# Varying a minibinder against an N-acetyltransferase domain

The target comes from an N-acetyltransferase domain-containing protein of unclassified Chloroflexota.

Target sequence: MPPNIRPITRKDKPAIMHILHNTPEFTSPEVTIAEELIDCYLDDPVGSGYYILIAEVGLKVAGYICWGPTPLTEGTWDIYWMAVSREEQSKGTGKALLAAAEEKIKKSQGRLILIETSAKPEYEKTRQFHFSRGYSLISRIPDFYAPGDDMLTLQKRLTP

Starting binder: MSHMLYQLLRHHAAAMARLRAMMRYFRENPGGGMSPEERRYLERLLRRYWRLYQRIARYLEEN

Co-folded model of the target and the binder:
Amino acid sequence: MPPNIRPITRKDKPAIMHILHNTPEFTSPEVTIAEELIDCYLDDPVGSGYYILIAEVGLKVAGYICWGPTPLTEGTWDIYWMAVSREEQSKGTGKALLAAAEEKIKKSQGRLILIETSAKPEYEKTRQFHFSRGYSLISRIPDFYAPGDDMLTLQKRLTP
Amino acid sequence: MSHMLYQLLRHHAAAMARLRAMMRYFRENPGGGMSPEERRYLERLLRRYWRLYQRIARYLEEN
Repeated sequence: MPPNIRPITRKDKPAIMHILHNTPEFTSPEVTIAEELIDCYLDDPVGSGYYILIAEVGLKVAGYICWGPTPLTEGTWDIYWMAVSREEQSKGTGKALLAAAEEKIKKSQGRLILIETSAKPEYEKTRQFHFSRGYSLISRIPDFYAPGDDMLTLQKRLTP
Repeated sequence: MSHMLYQLLRHHAAAMARLRAMMRYFRENPGGGMSPEERRYLERLLRRYWRLYQRIARYLEEN
């Protein structure tokens, strides 16, 4: 079944937390931070300053995406976070989440979308996913996170 | 995951800076037109941004 993309509600939170807890690349402290970010949004969506959509497949929550405007810019936006349940990976759910967030950004007069990621080998699947979605590598800062761990900035330019 | 937290750290830092400047202005200019309800809301929002900023910053410092 195709994913249904909609705003997160409080009823969705337990399912999203389950997905995060079962995503191996996230540490427990990172999952705690993600929960606090979700709570901040649910308590006051406007005040949080970022947005969250969820993907639903057959009435089951399958993933989410979080994004927001880049501070002190005109029309630049960041994708902060995306997670898809293991059962729904490689079935187009991530593509649908990303496309929906991009459409929201475009409707908000967004010009540029940025994704920061690592050059390390364990992030290759993430990089290739975004390249396939029209993102390009525009900068690399060697050793930014640590020796041997470069920061990559991927960019997609939106046309009005 | 931790790589994306730098973007969120910057988000919360910028939000806090804006709110602190607004609240400093109203402390120095009490007839500025902000209602007590609006002031209390901004105070709550500032505390929430501060908590998230501190949690993210502590994690990044330790990792």

Every structure and binding effect here is a computed prediction, plausible but unmeasured.

## 1. R10E

Binder R10, in helix 1, forms a salt bridge with target E116. What does R10E do to binding?

Result: It severely impairs predicted binding, leaving no reliable pose. Glutamate probably turns the attraction to E116 into repulsion.

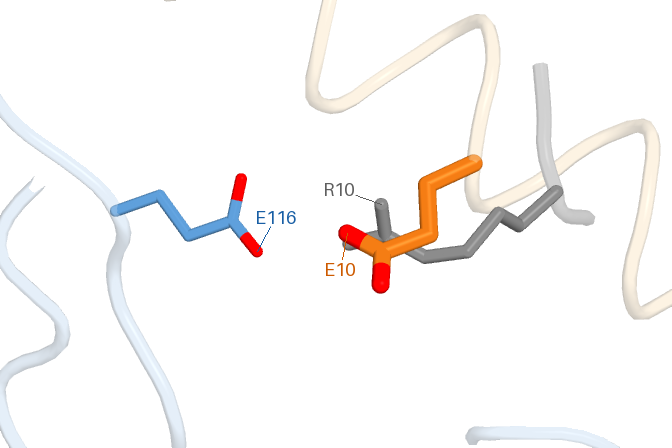
R10E beside target E116, with the old side chain gray, the new one orange and target residues blue. Here and below, any dashes link polar atoms that lie close in one sampled model; only those that persist from model to model count as bonds in the text.

## 2. M1L/R10K/Y49F

Binder M1 touches target F26, E30 and W81, R10 pairs with E116, and Y49 in helix 2 hydrogen-bonds to the target's G47 backbone. Is M1L/R10K/Y49F a weaker or stronger partner?

Result: Much weaker, the prediction suggests, with no dependable placement. Lysine keeps the charge but shortens the reach, and phenylalanine lacks the hydroxyl, yet no substitution can be singled out.

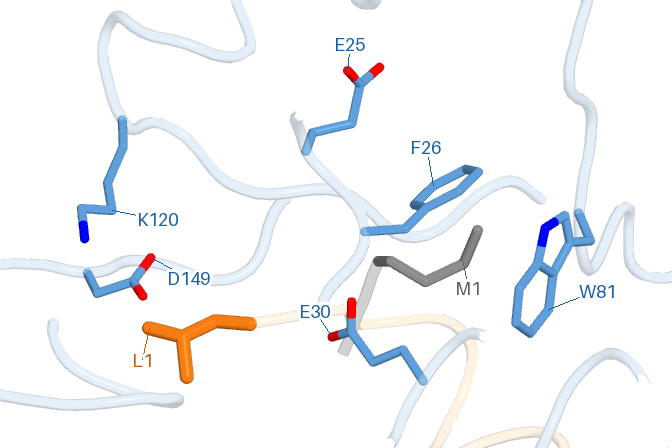
M1L overlaid on the earlier pose, near target F26, E30 and W81.

## 3. Q7K

Binder Q7, in helix 1, hydrogen-bonds to target D78 and lies against Y80 and E116. Would Q7K strengthen the grip?

Result: No, the modelled grip weakens sharply and the pose is uncertain. Despite its acidic neighbours, this site may need glutamine's amide, which both donates and accepts hydrogen bonds.

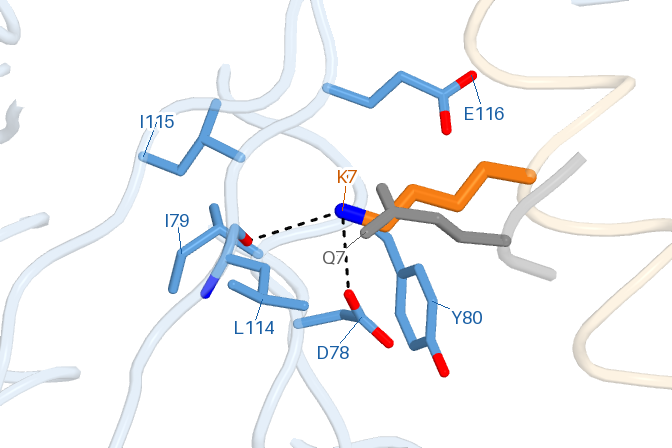
Q7K among target D78, Y80 and E116.

## 4. Y41F/L52K/I56Y

In binder helix 2, Y41 hydrogen-bonds to target D44, L52 rests on E36, L37 and C40, and I56 touches I33. Is Y41F/L52K/I56Y likely to gain or lose affinity?

Result: It is predicted to lose a great deal, and no trustworthy complex emerges. The missing hydroxyl, a charge beside L37 or a bulky ring at I33 could each contribute.

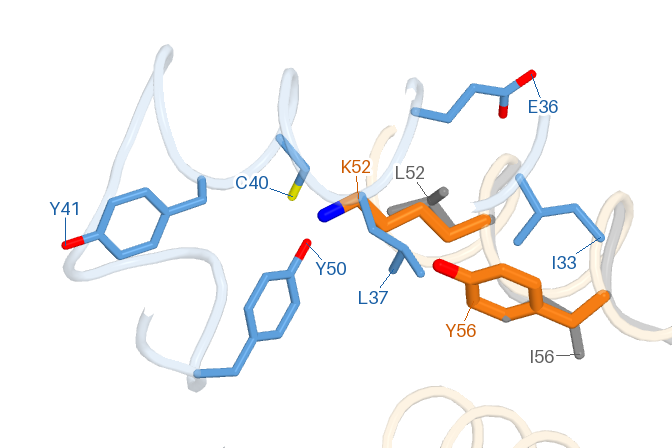
L52K/I56Y overlaid on the earlier pose, near target I33, E36, L37 and C40.

## 5. R10Q

The working design is still the starting binder, with R10 bridging to target E116. How does R10Q affect binding?

Result: Computed binding is badly impaired, with no settled pose. Since a neutral residue also fares poorly, repulsion alone seems unlikely to explain R10E. The salt bridge itself appears to matter.

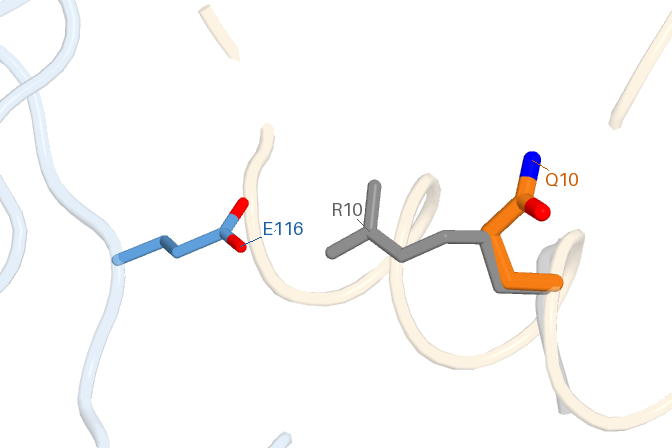
R10Q overlaid on the earlier pose, beside target E116.

## 6. A14L

Binder A14, in helix 1, touches P71 in a target loop. Does A14L make a weaker or stronger partner?

Result: Stronger, by prediction, and A14L enters the working design. L14 keeps the P71 contact, while binder H11 now reaches P71, R18 reaches L72 and L5 reaches W81, though I56 leaves I33. The larger nonpolar side chain probably covers the proline better.

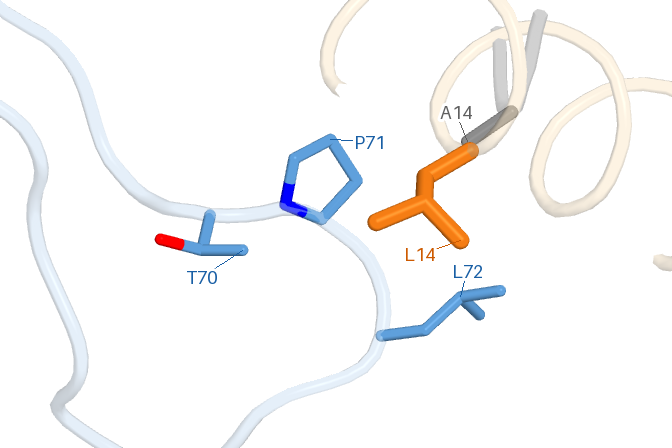
A14L beside target T70, P71 and L72.

## 7. H11N

Binder H11, in helix 1, now contacts target G49, P71 and Y80, hydrogen-bonding to the last. Would H11N tighten the hold?

Result: No, the predicted hold loosens. N11 touches P71 and hydrogen-bonds to D78 and Y80, but gives up G49 and the close fit against Y80. Other contacts shift both ways. Histidine's ring may be worth more than the added hydrogen bond.

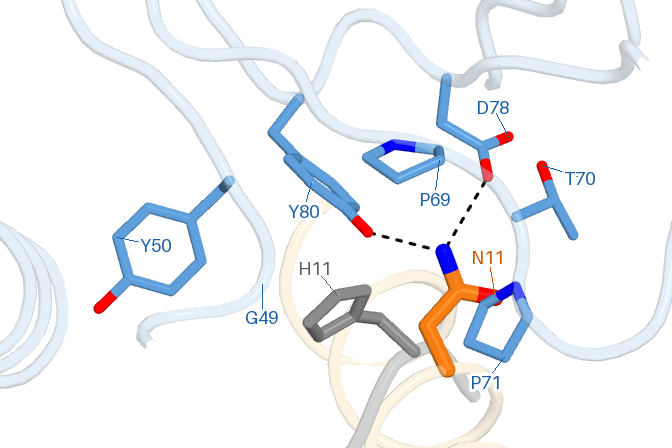
H11N among target G49, P71, D78 and Y80.

## 8. Q7M/L8I/R48Y

Binder Q7 hydrogen-bonds to target D78 and the backbone of L114 and E116. L8 nestles against L37, Y80 and W81, while R48 touches C40 and pairs with D44. Should Q7M/L8I/R48Y gain or lose affinity?

Result: A large loss is expected, and the binder cannot be placed reliably. Removing the amide fits the lesson of Q7K, but the reshaped residue 8 or the missing salt bridge could also be responsible.

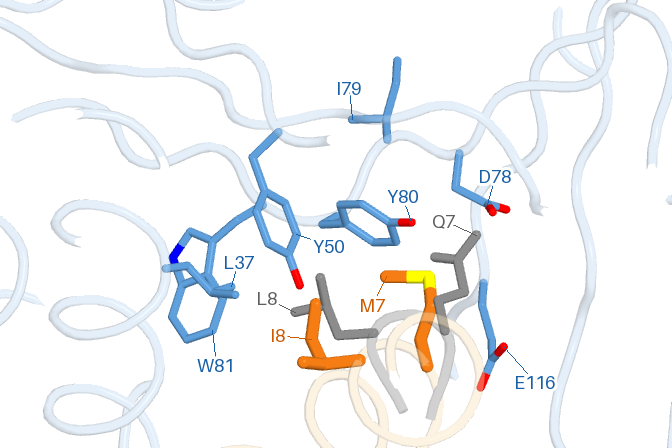
Q7M/L8I near target L37, D78, Y80, W81 and E116.

## 9. Y6L

Binder Y6, in helix 1, lies against target F144 and Y145. What happens to binding with Y6L?

Result: It drops steeply in the model, leaving the pose in doubt. Leucine is hydrophobic too, but this aromatic loop probably favors a broad, flat ring.

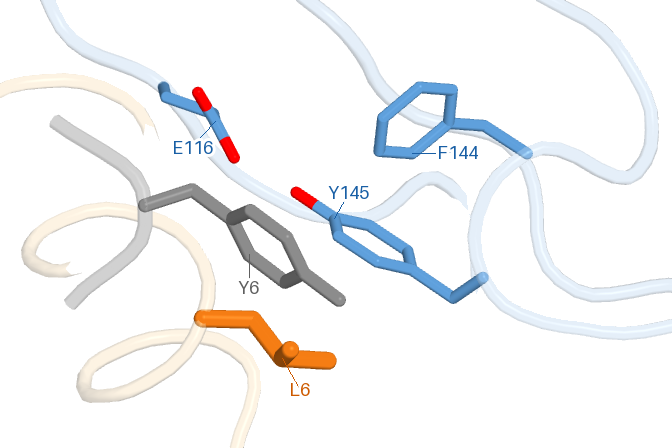
Y6L near target E116, F144 and Y145.

## 10. S2R/R48N/R55T

Binder S2 grazes target E30. In helix 2, R48 pairs with target D44, and R55 pairs with E36 while touching I33. Is S2R/R48N/R55T a weaker or stronger partner?

Result: Far weaker, it appears from the prediction, with no convincing arrangement. Losing the helix 2 salt bridges is a plausible cause, although S2R may contribute.

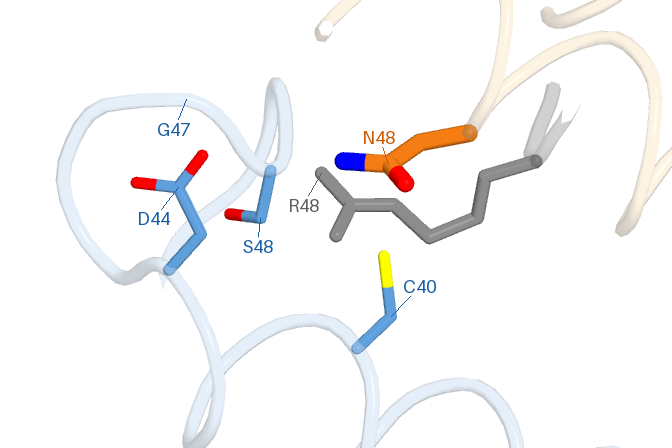
R48N near target C40, D44, G47 and S48.

## 11. R18E

Binder R18, in helix 1, touches target L72. Would R18E firm up the grip?

Result: Yes, it strengthens predicted binding and joins A14L in the working design. E18 contacts P71 and L72 and hydrogen-bonds to the L72 backbone, plausibly anchoring the helix to this loop. Binder S2 also gains a hydrogen bond to E30, while some contacts, including that of L52 with target L37, disappear.

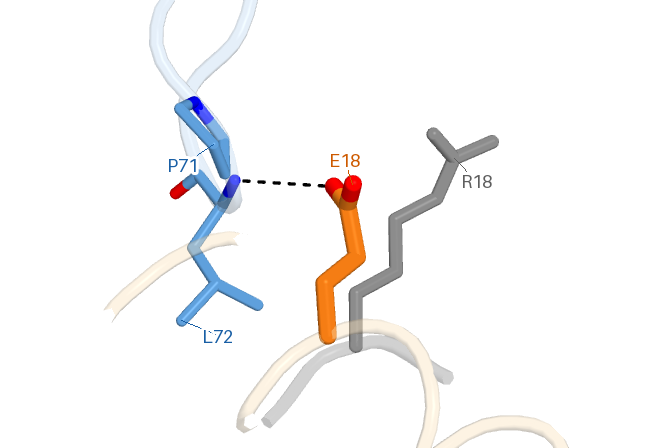
R18E beside target P71 and L72.

## 12. M1S/M4I/Y41D

Binder M1 now touches target Y145, M4 meets F26, E30 and W81, and Y41 hydrogen-bonds to D44 and the G47 backbone. Is affinity likely to rise or fall with M1S/M4I/Y41D?

Result: It is computed to fall a long way. S1 still touches Y145 and I4 keeps F26 and W81, but D41 makes no lasting contact. Aspartate is short and may be repelled by D44, making it a suspect, though its effect is not isolated.

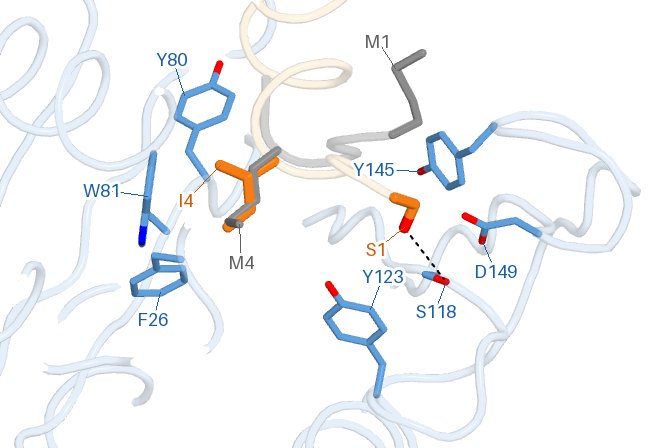
M1S/M4I near target F26, W81 and Y145.

## 13. L5F/L8G/A17I

In binder helix 1, L5 contacts target P29, E30 and I33, L8 contacts L37, Y80 and W81, and A17 brushes L72. What does L5F/L8G/A17I do to binding?

Result: It greatly impairs modelled binding, and no clear pose remains. Glycine would leave a hydrophobic site empty and can destabilize a helix, but the two enlarged side chains may share the blame.

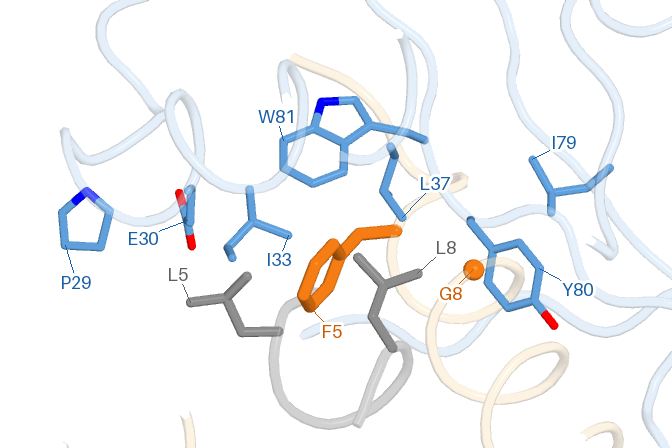
L5F/L8G overlaid on the earlier pose, near target I33, L37, Y80 and W81.

## 14. A15R

Binder A15, in helix 1, only skims target P71. Does A15R give a weaker or stronger partner?

Result: Weaker, as predicted here. R15 makes only glancing contact with G47 and P71, and binder L5 loses P29. Arginine finds no charged partner, but the contacts do not clearly explain the decline.

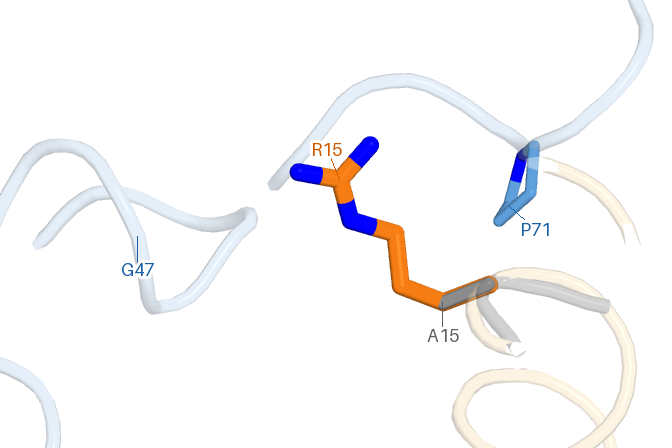
A15R near target G47 and P71.

## 15. M4I/L45R/Y49F

Binder M4 sits against target F26, E30 and W81. L45 touches G47, and Y49 hydrogen-bonds to its backbone. Would M4I/L45R/Y49F strengthen the grip?

Result: No, predicted binding stays roughly where it was, and the working design is unchanged. I4 keeps F26 and W81, F49 rests on S48, and R45 hydrogen-bonds to the G47 backbone, perhaps compensating for the lost hydroxyl.

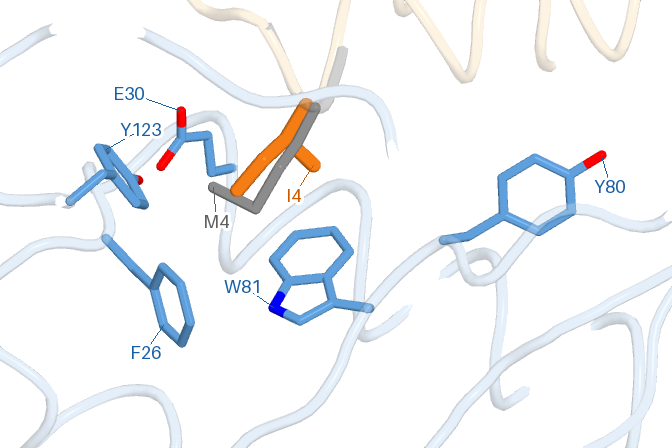
M4I near target F26, E30 and W81.

## 16. L45M/R48M/Y59W

In binder helix 2, L45 touches target G47, R48 meets C40 and pairs with D44, and Y59 covers P29, T32 and I33. Is L45M/R48M/Y59W likely to gain or lose affinity?

Result: A heavy loss is predicted. M45 keeps G47 and M48 keeps C40, but the salt bridge is gone and W59 reaches only P29. Either loss could matter.

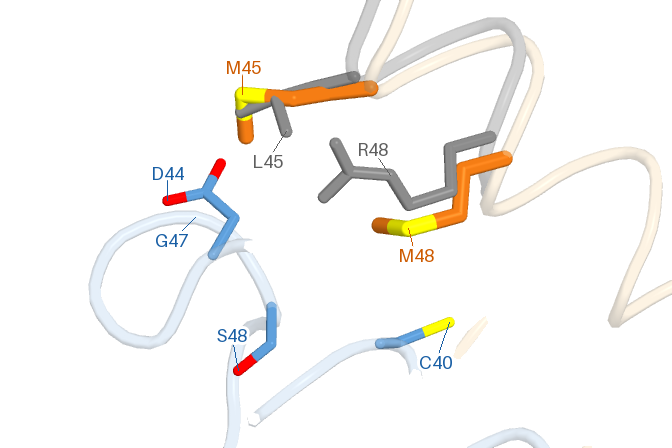
L45M/R48M near target C40, D44 and G47.

## 17. M4I/F26K/Y59L

Binder M4 contacts target F26, E30 and W81, and Y59 contacts P29, T32 and I33. The binder's own F26, in helix 1, has no persistent target contact. How does M4I/F26K/Y59L change binding?

Result: It enhances predicted binding, and all three substitutions are kept. I4 retains methionine's partners, L59 holds P29 and I33, and K26 stays clear of the target. These contacts do not explain the gain, and no substitution can claim it alone.

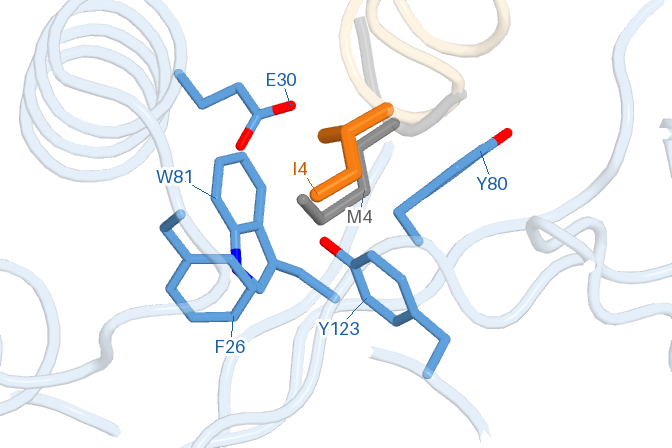
M4I beside target F26, E30, Y80 and W81.

## What this target wants

The best design is A14L/R18E/M4I/F26K/Y59L. Its modelled interface is confident, and it is predicted to bind far better than the starting binder.

Final binder: MSHILYQLLRHHALAMAELRAMMRYKRENPGGGMSPEERRYLERLLRRYWRLYQRIARLLEEN

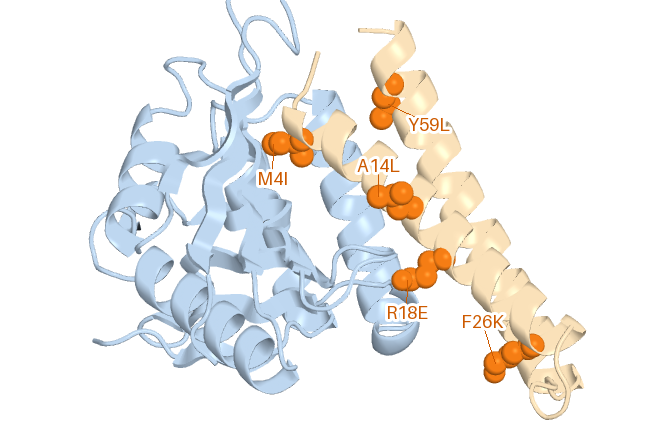
The final complex, with the target pale blue, the binder pale orange and the changed side chains as orange spheres.

The clearest evidence concerns binder helix 1. The predictions favor aromatic Y6 against target F144 and Y145, the Q7 amide near Y80 and E116, positively charged R10 paired with E116, and the H11 ring against P71 and Y80. At the target's P71 and L72 loop, they favor nonpolar L14 and the backbone hydrogen bond made by E18.

Other preferences are less certain because the substitutions came in groups. Aliphatic side chains at binder positions 4, 5 and 8 suit the surface formed by target F26, I33, L37, Y80 and W81. In helix 2, the predictions lean toward keeping Y41 and R48 at target D44, R55 at E36, and nonpolar residues at 52, 56 and 59 along C40, I33 and P29. Positions 45 and 49 seem more tolerant, at least when changed together.

The predictions argue against removing or reversing the charge at binder position 10, shrinking the rings at 6 and 11, and placing lysine at 7 or arginine at 15.